Engineer: The surface to cover belongs to an aminoacyl-tRNA hydrolase from the ant Trachymyrmex septentrionalis. It combines an exposed loop, two neighbouring strands and parts of two helices, so greasy side chains sit beside acids, histidines and a tryptophan. The binder is a nanobody. Both sequences are numbered sequentially from the first residue shown.

Target: MYSKRKKKFRMIKKRVALDEYVFYSILNTDIPMELGVAASMITRGILCLYNKLVIDRIKNPYIVQWHSGEHIIVLRGYNHKHLKYLKNETKFVALGTHATYHRWYHNRIMLVLSVFGRKEEIENVFDRLSYLR
Starting nanobody: QVQLQESGGGLVQAGGSLRLSCAASGTRVSASLMGWYRQAPGKEREFVATIFKSGSTDYADSVKGRFTISRDNAKNTVYLQMNSLKPEDTAVYYCAVARFRYTPITYWGQGTQVTVSS

In silico complex, binder last:
């Protein structure tokens, strides 16, 4: 017979499995990054966000479901101000966000915006952005 | 090796103007994130202006409307036009370049003194 804890865990997994969860990575194309640096910054941003979500008891089940497809979508952002705008637009609809900065003393410039959440809820924020080529 | 050489500093009366230049070698200014910083005696180095790949710019609030950053890609040089100078603008001005090749690295010039007298 199933324990009450195992039954609750299965119910949470069943609900989460009905939705698609994705990572978005928005690269600041106004910074002249060579391919390897851009790849490194995108990867670090995703890893930082992933680690924050994995340890969150409420949000961890969504990461577990994300592993079924492991979708990561990389898009072009226009500049630092555009990425700041997108971060603000996603903070109430995404399950998590993380901004990766280049820091010059007290000045910082957003290089990558990383966003995780239910695709249906967040994709419209990014519908006008192009894929990174 | 990346090298930055500032010039154009000096003594100027309040309300005057000065143009700083930063000649770069070992990197293309068009392929770099370029900026100006300053450090007054006893204070931390502070942001002044930056110019991005697209040519768009950003400024510290204290200099907006008075200072203009620009670049000349053919001369591989970045400029800071400083107008309506105030005694509070007195500082050593540094050119900086951030390169995003292999790993992000920032290079600094030696600095040029700007002194604004009342």
């Amino acid at each position: 017979m199933y324990s009450k804890r195992k039954k609750k865990f299965r119910m949470i997994k069943k609900r989460v499995a009905l939705d698609e969860y994705v990572f978005y990575s928005i690269l600041n194309t106004d910074i002249p990054m060579e391919l390897g640096v851009a790849a490194s910054m995108i990867t670090r941003g995703i890893l930082c966000l992933y680690n924050k979500l994995v340890i969150d008891r409420i949000k961890n089940p969504y990461i577990v479901q994300w592993h079924s497809g492991e979708h990561i979508i990389v898009l072009r952002g226009y500049n630092h101000k555009h990425l700041k705008y997108l971060k603000n637009e996603t903070k109430f609809v995404a399950l998590g966000t993380h901004a990766t900065y280049h820091r010059w003393y007290h000045n910082r410039i957003m290089l990558v915006l990383s966003v995780f959440g239910r695709k249906e809820e967040i994709e419209n924020v990014f519908d006008r952005l192009s894929y990174l080529r | 090796q990346v090298q930055l050489q500032e010039s154009g500093g000096g003594l100027v009366q309040a309300g005057g103007s000065l143009r700083l230049s930063c000649a770069a070698s070992g990197t293309r200014v068009s392929a770099s994130l370029m900026g100006w910083y300053r450090q007054a005696p006893g204070k931390e180095r502070e942001f002044v202006a930056t110019i991005f790949k697209s040519g768009s710019t950003d400024y510290a609030d204290s200099v907006k409307g008075r200072f203009t950053i620009s670049r000349d890609n053919a001369k591989n040089t970045v400029y800071l036009q400083m107008n309506s100078l105030k005694p509070e603008d007195t500082a050593v001005y540094y050119c900086a370049v951030a390169r995003f090749r292999y790993t992000p690295i920032t290079y600094w010039g030696q600095g040029t003194q700007v002194t604004v007298s009342s």

What holds the two together at the start?

Analyst: Three regions of the nanobody do. In CDR2, Phe52 lies against the target's Asp30, Ile31 and Ile109, while Lys53, Ser54 and Ser56 hydrogen-bond to Asp30. In CDR3, Phe100 covers a hydrophobic patch that includes target Ile31, Met33, Val37 and Leu111, and Arg101 forms a salt bridge with target Glu34. Leu33 in CDR1 and several framework residues, Tyr37 and Trp108 among them, surround target Trp104 and Tyr105. Structures and binding effects alike are computed, not measured, and may be mistaken.

Engineer: The first mutant is F52H/R101Q. It changes the CDR2 phenylalanine on Asp30, Ile31 and Ile109 together with the CDR3 arginine paired with Glu34. How does it fare?

Analyst: It is predicted to be severely damaging, so the starting design remains the baseline. Neither new side chain is placed with confidence, which leaves no contacts to interpret. Histidine is smaller and more polar than phenylalanine and may suit Ile31 and Ile109 less well, but the pair can't tell us how much each replacement contributes.

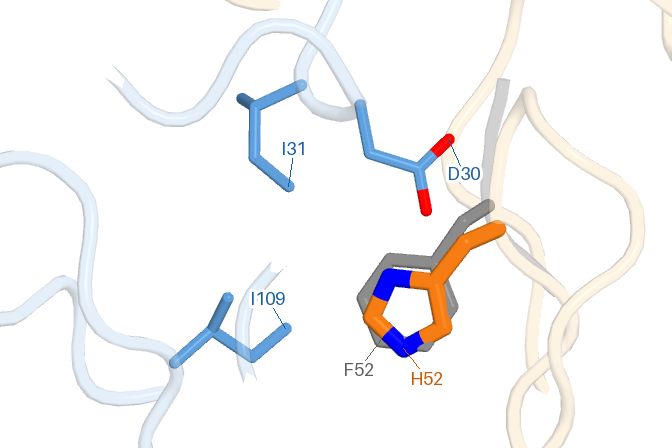
F52H in close-up, with the old side chain gray, the new one orange and target residues Asp30, Ile31 and Ile109 blue. Each close-up shows one of several predicted models, with close polar atoms joined by dashes; a bond that most other predictions lack is treated as absent in the text.

Engineer: What about F52K alone, at the same CDR2 position? Lysine could in principle reach the acid at Asp30.

Analyst: Even so, the prediction is again severely damaging, and the baseline stays put. The lysine has no reliable modelled position. A likely reason is that a charged side chain is a poor substitute for an aromatic one beside two isoleucines.

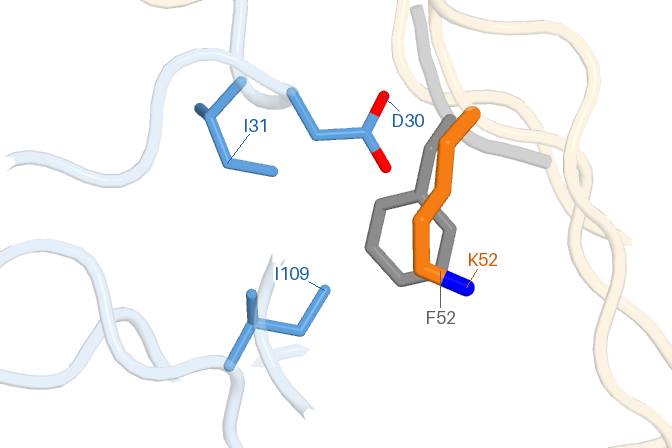
F52K in close-up beside target residues Asp30, Ile31 and Ile109.

Engineer: Next is P104V, in CDR3. The proline makes only slight contact with target Val37, Met41 and His102. Does valine change anything?

Analyst: Yes: this replacement is predicted to be advantageous, and it becomes part of the new baseline. Val104 itself makes the same slight contacts as the proline did. The visible gain is elsewhere in CDR3, where Ala96 now rests against target Trp104. The contacts don't show how one leads to the other.

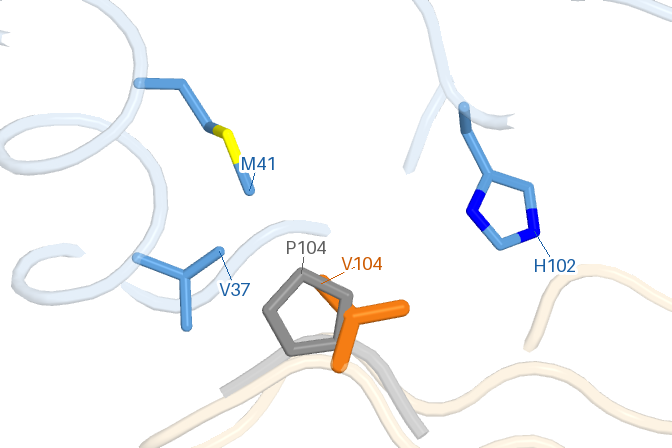
P104V in close-up near target residues Val37, Met41 and His102.

Engineer: The next mutant is A98L/R101N, both in CDR3. In the baseline, Ala98 touches target Trp104, and Arg101 holds its salt bridge to Glu34.

Analyst: Together they are expected to be damaging, so neither is kept. Leu98 does reach both His102 and Trp104, but Asn101 only grazes Glu34 and Val37. Leu33 loses Ile31, and Lys53 gives up its backbone pairing with Asp30, its side chain bonding instead to the backbone of Thr29. Neutral asparagine can't replace the arginine's salt bridge, which may be part of the cost; the share due to leucine is unknown.

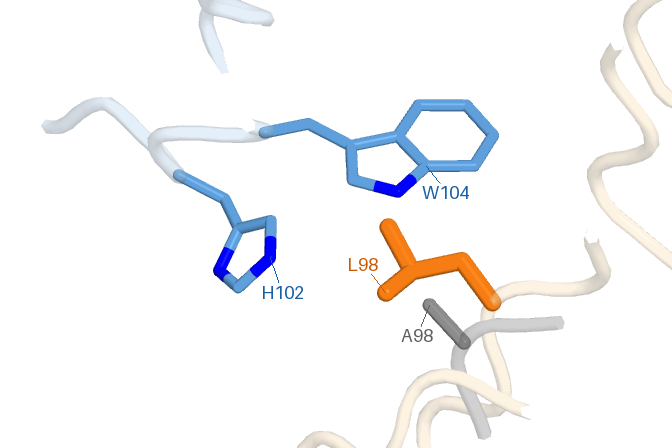
A98L in close-up with target residues His102 and Trp104.

Engineer: T106D comes next, near the end of CDR3. The threonine already touches target Trp104 and hydrogen-bonds to it.

Analyst: Aspartate is predicted to be advantageous here and joins the baseline. It keeps both interactions with Trp104 and adds a hydrogen bond to target His102. An acid probably suits this spot because histidine can carry a positive charge.

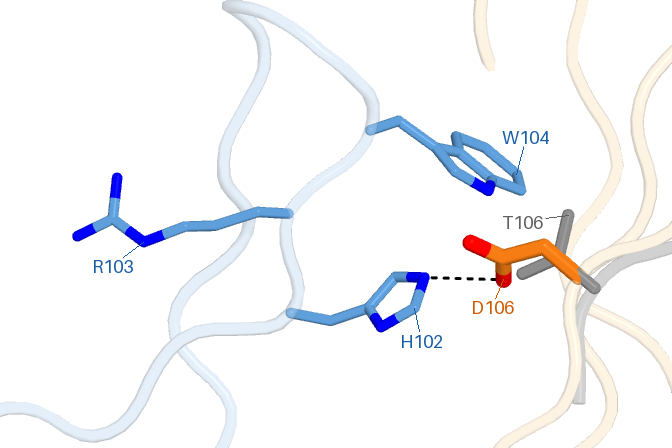
T106D in close-up with target residues His102, Arg103 and Trp104.

Engineer: Now F100I/R101T. Phe100 lies on target Ile31, Met33, Val37, His102 and Leu111, and its backbone pairs with Glu34. Arg101 beside it makes the salt bridge.

Analyst: The mutant is predicted to be damaging, and the baseline is unchanged. Ile100 keeps Ile31, Met33 and His102 but loses Val37, Leu111 and the backbone pairing. Thr101 has no salt bridge and only brushes Val37 and Met41. Tyr102 gains contacts with Gly36, Val37 and Ser40, apparently without making up the difference. Isoleucine, being smaller, probably covers less of the hydrophobic patch, though the two effects can't be separated.

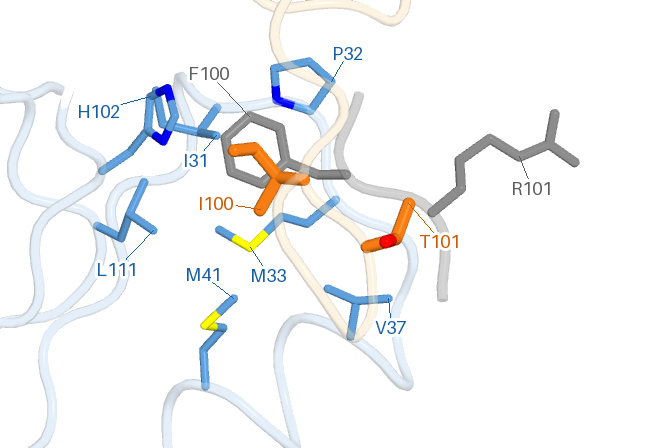
F100I and R101T in close-up with target residues Ile31, Pro32, Met33, Val37, Met41, His102 and Leu111.

Engineer: What happens with A31M/V104Y? Ala31, in CDR1, just reaches target Pro32, and Val104 lightly touches Val37, Met41 and His102.

Analyst: This one is modelled as severely damaging and goes no further. Met31 stays at the edge of Pro32, while Tyr104 makes firmer contact with Val37 and Met41. On contacts alone that looks like a gain, so they don't explain the result, and nothing here shows which replacement is responsible.

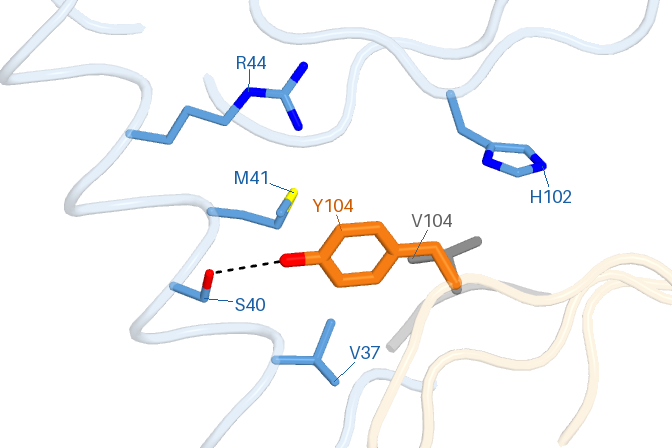
V104Y in close-up with target residues Val37, Ser40, Met41, Arg44 and His102.

Engineer: Back to CDR2 with F52N, where the phenylalanine still covers Asp30, Ile31 and Ile109. Would a small, uncharged polar residue be accepted?

Analyst: Asparagine, too, is predicted to be severely damaging, and Phe52 stays. The new side chain has no confident placement. It is short and polar, so it probably can't replace the phenylalanine's hydrophobic contact.

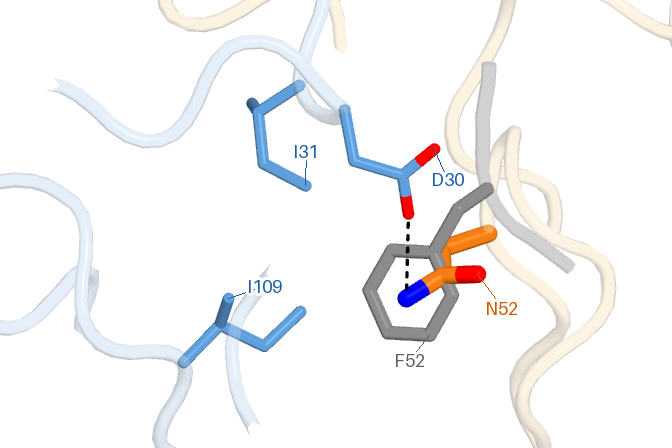
F52N in close-up beside target residues Asp30, Ile31 and Ile109.

Engineer: The following mutant, T57H/R101M, joins a CDR2 threonine that only grazes target Lys81 with the arginine that is paired with Glu34.

Analyst: The prediction is severely damaging, and the baseline holds. His57 still only grazes Lys81. Met101 remains against Glu34, but methionine has no charge with which to form the salt bridge. That loss may matter, although the part played by His57 isn't isolated.

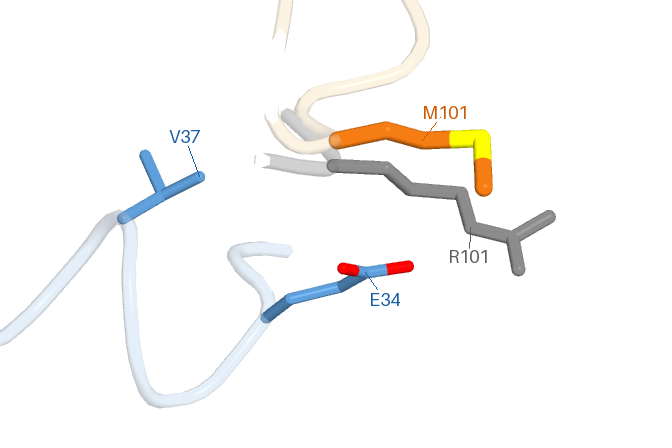
R101M in close-up with target residues Glu34 and Val37.

Engineer: F100Y looks gentler, since it keeps the ring that covers Ile31, Met33, Val37, His102 and Leu111. Is it?

Analyst: Not according to the prediction, which is severely damaging, so Phe100 stays in the baseline. The tyrosine has no reliable pose. Its one addition is a polar hydroxyl, which may be unwelcome among so many hydrophobic neighbours.

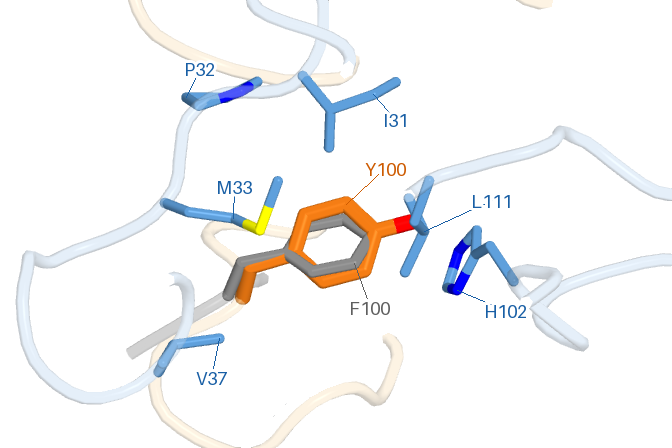
F100Y in close-up with target residues Ile31, Pro32, Met33, Val37, His102 and Leu111.

Engineer: And Y102K, two positions further along CDR3? That tyrosine makes only faint contact with target Glu34 and Val37.

Analyst: Here the replacement is predicted to be tolerated, with binding about the same, and the baseline keeps its tyrosine. Residue 102 now hydrogen-bonds to Glu34 through its backbone, not through the lysine side chain. The original side chain contributes little contact, so there is probably little to lose.

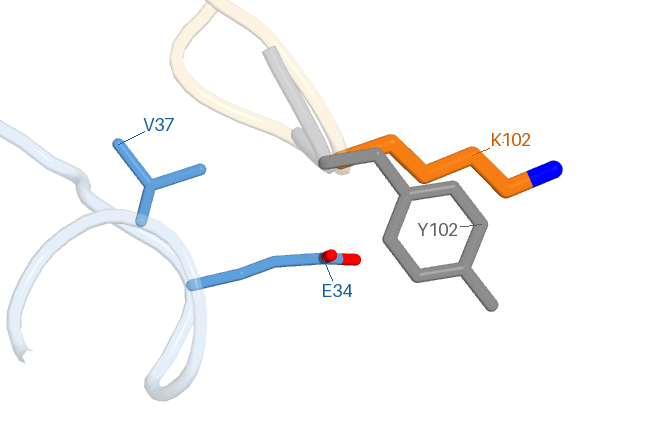
Y102K in close-up with target residues Glu34 and Val37.

Engineer: L33E is in CDR1. In the baseline, Leu33 touches target Ile31, Trp104 and Ile109.

Analyst: Glutamate is expected to be severely damaging there, and it is not adopted. It has no confident pose of its own. Placing a negative charge against three hydrophobic residues is the likely problem.

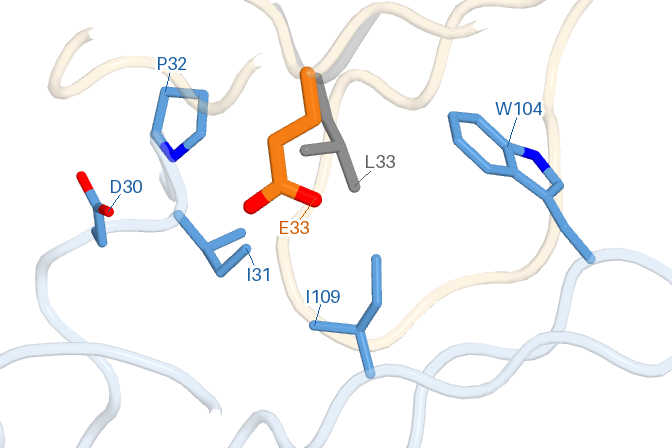
L33E in close-up, laid onto the earlier design's pose, with target residues Asp30, Ile31, Pro32, Trp104 and Ile109.

Engineer: S32A/D106T returns residue 106 to threonine and also trims a CDR1 serine that just reaches Pro32. Asp106 currently bonds to His102 and Trp104.

Analyst: The pair is predicted to be damaging, so Ser32 and Asp106 both remain. Ala32 still makes its slight contact with Pro32. Thr106 keeps Trp104 but loses the hydrogen bond to His102. That fits the earlier gain from T106D alone, though a contribution from Ser32 can't be excluded.

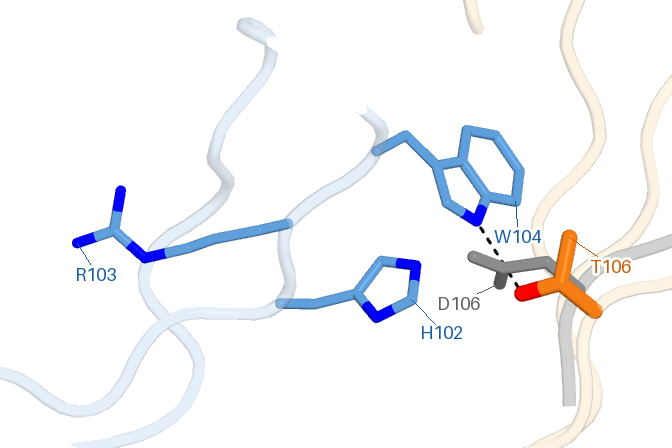
D106T in close-up with target residues His102, Arg103 and Trp104.

Engineer: R99E/I105D changes two CDR3 residues with no steady contact to the target. Can that matter?

Analyst: It is predicted to be advantageous, and both replacements enter the baseline. Neither new side chain gains a steady contact, and Arg101 even loses its salt bridge with Glu34 while staying against it. The contacts therefore don't explain the gain. One possibility is longer-range attraction, since the target is rich in lysine and arginine and the nanobody is now more acidic.

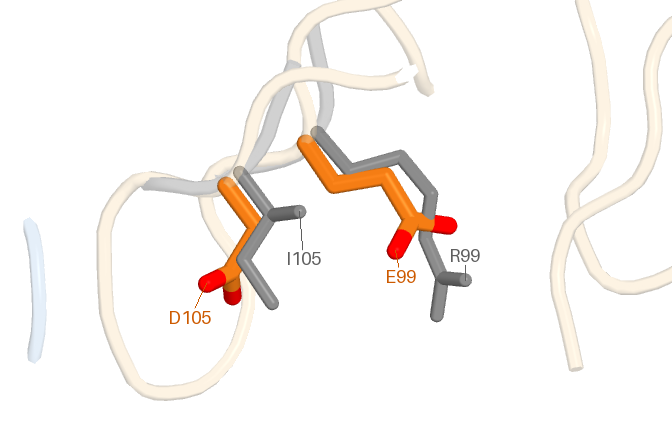
R99E and I105D in close-up, with no target residue close enough to be drawn.

Engineer: Then M34Y/F52L. Met34, in CDR1, has no steady contact, while Phe52 now touches His80 as well as Asp30, Ile31 and Ile109.

Analyst: The prediction is severely damaging, and the baseline stands. Tyr34 still makes no steady contact, and Leu52 keeps only Asp30. Val104 gains His102, evidently not enough to compensate. Leucine is hydrophobic but smaller than phenylalanine and not aromatic, which may be why it falls short; the effect of Tyr34 remains unknown.

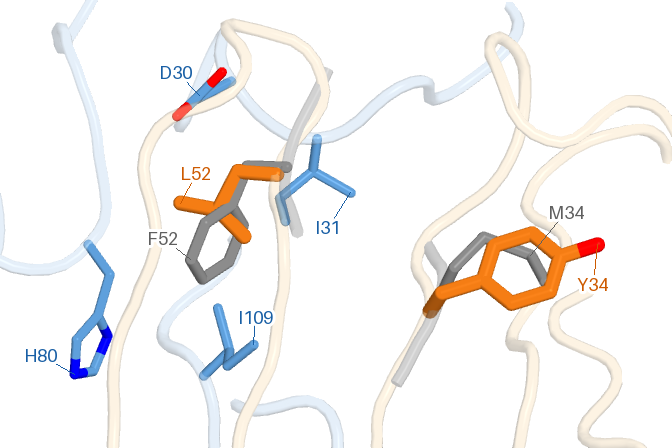
F52L and M34Y in close-up with target residues Asp30, Ile31, His80 and Ile109.

Engineer: That was the last mutant. Which design comes out on top?

Analyst: The baseline carrying P104V, T106D, R99E and I105D. Taken together, these replacements are predicted to be strongly advantageous over the start, and the modelled interface is confident.

Final nanobody: QVQLQESGGGLVQAGGSLRLSCAASGTRVSASLMGWYRQAPGKEREFVATIFKSGSTDYADSVKGRFTISRDNAKNTVYLQMNSLKPEDTAVYYCAVAEFRYTVDDYWGQGTQVTVSS

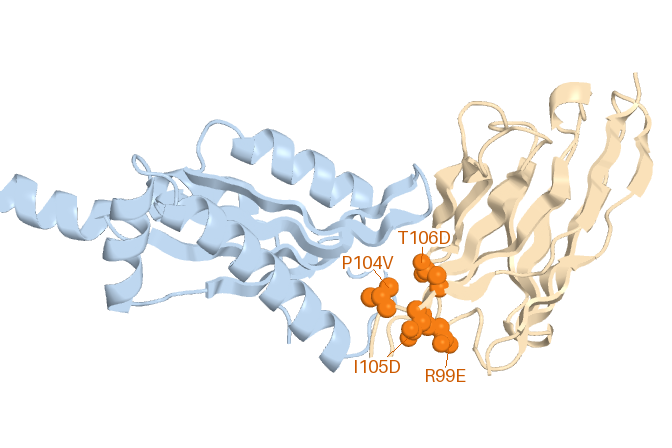
The whole final complex, with the target pale blue, the binder pale orange and the side chains that differ from the start shown as orange spheres.

Engineer: So what does this target want from a binder?

Analyst: The predictions favor a large aromatic, hydrophobic side chain at position 52, against Ile31 and Ile109: histidine, lysine, asparagine and leucine all do badly, though histidine and leucine are tried only alongside other changes. They favor phenylalanine at 100, where even an added hydroxyl is costly, and a hydrophobic residue at 33, where a negative charge is to be avoided. At 106, an acid that reaches His102 and Trp104 looks better than threonine.

Position 104 prefers valine to proline, while tyrosine fails there in company with another change. Position 102 is more forgiving. Arg101 is less clear: every mutant that replaces it does worse, but always with a second change, and the final design does without its salt bridge. Acidic residues at 99 and 105 help as a pair, for reasons the contacts don't reveal. The bonds from Lys53, Ser54 and Ser56 to Asp30 persist in the final design, but those residues are never replaced, so their importance is untested.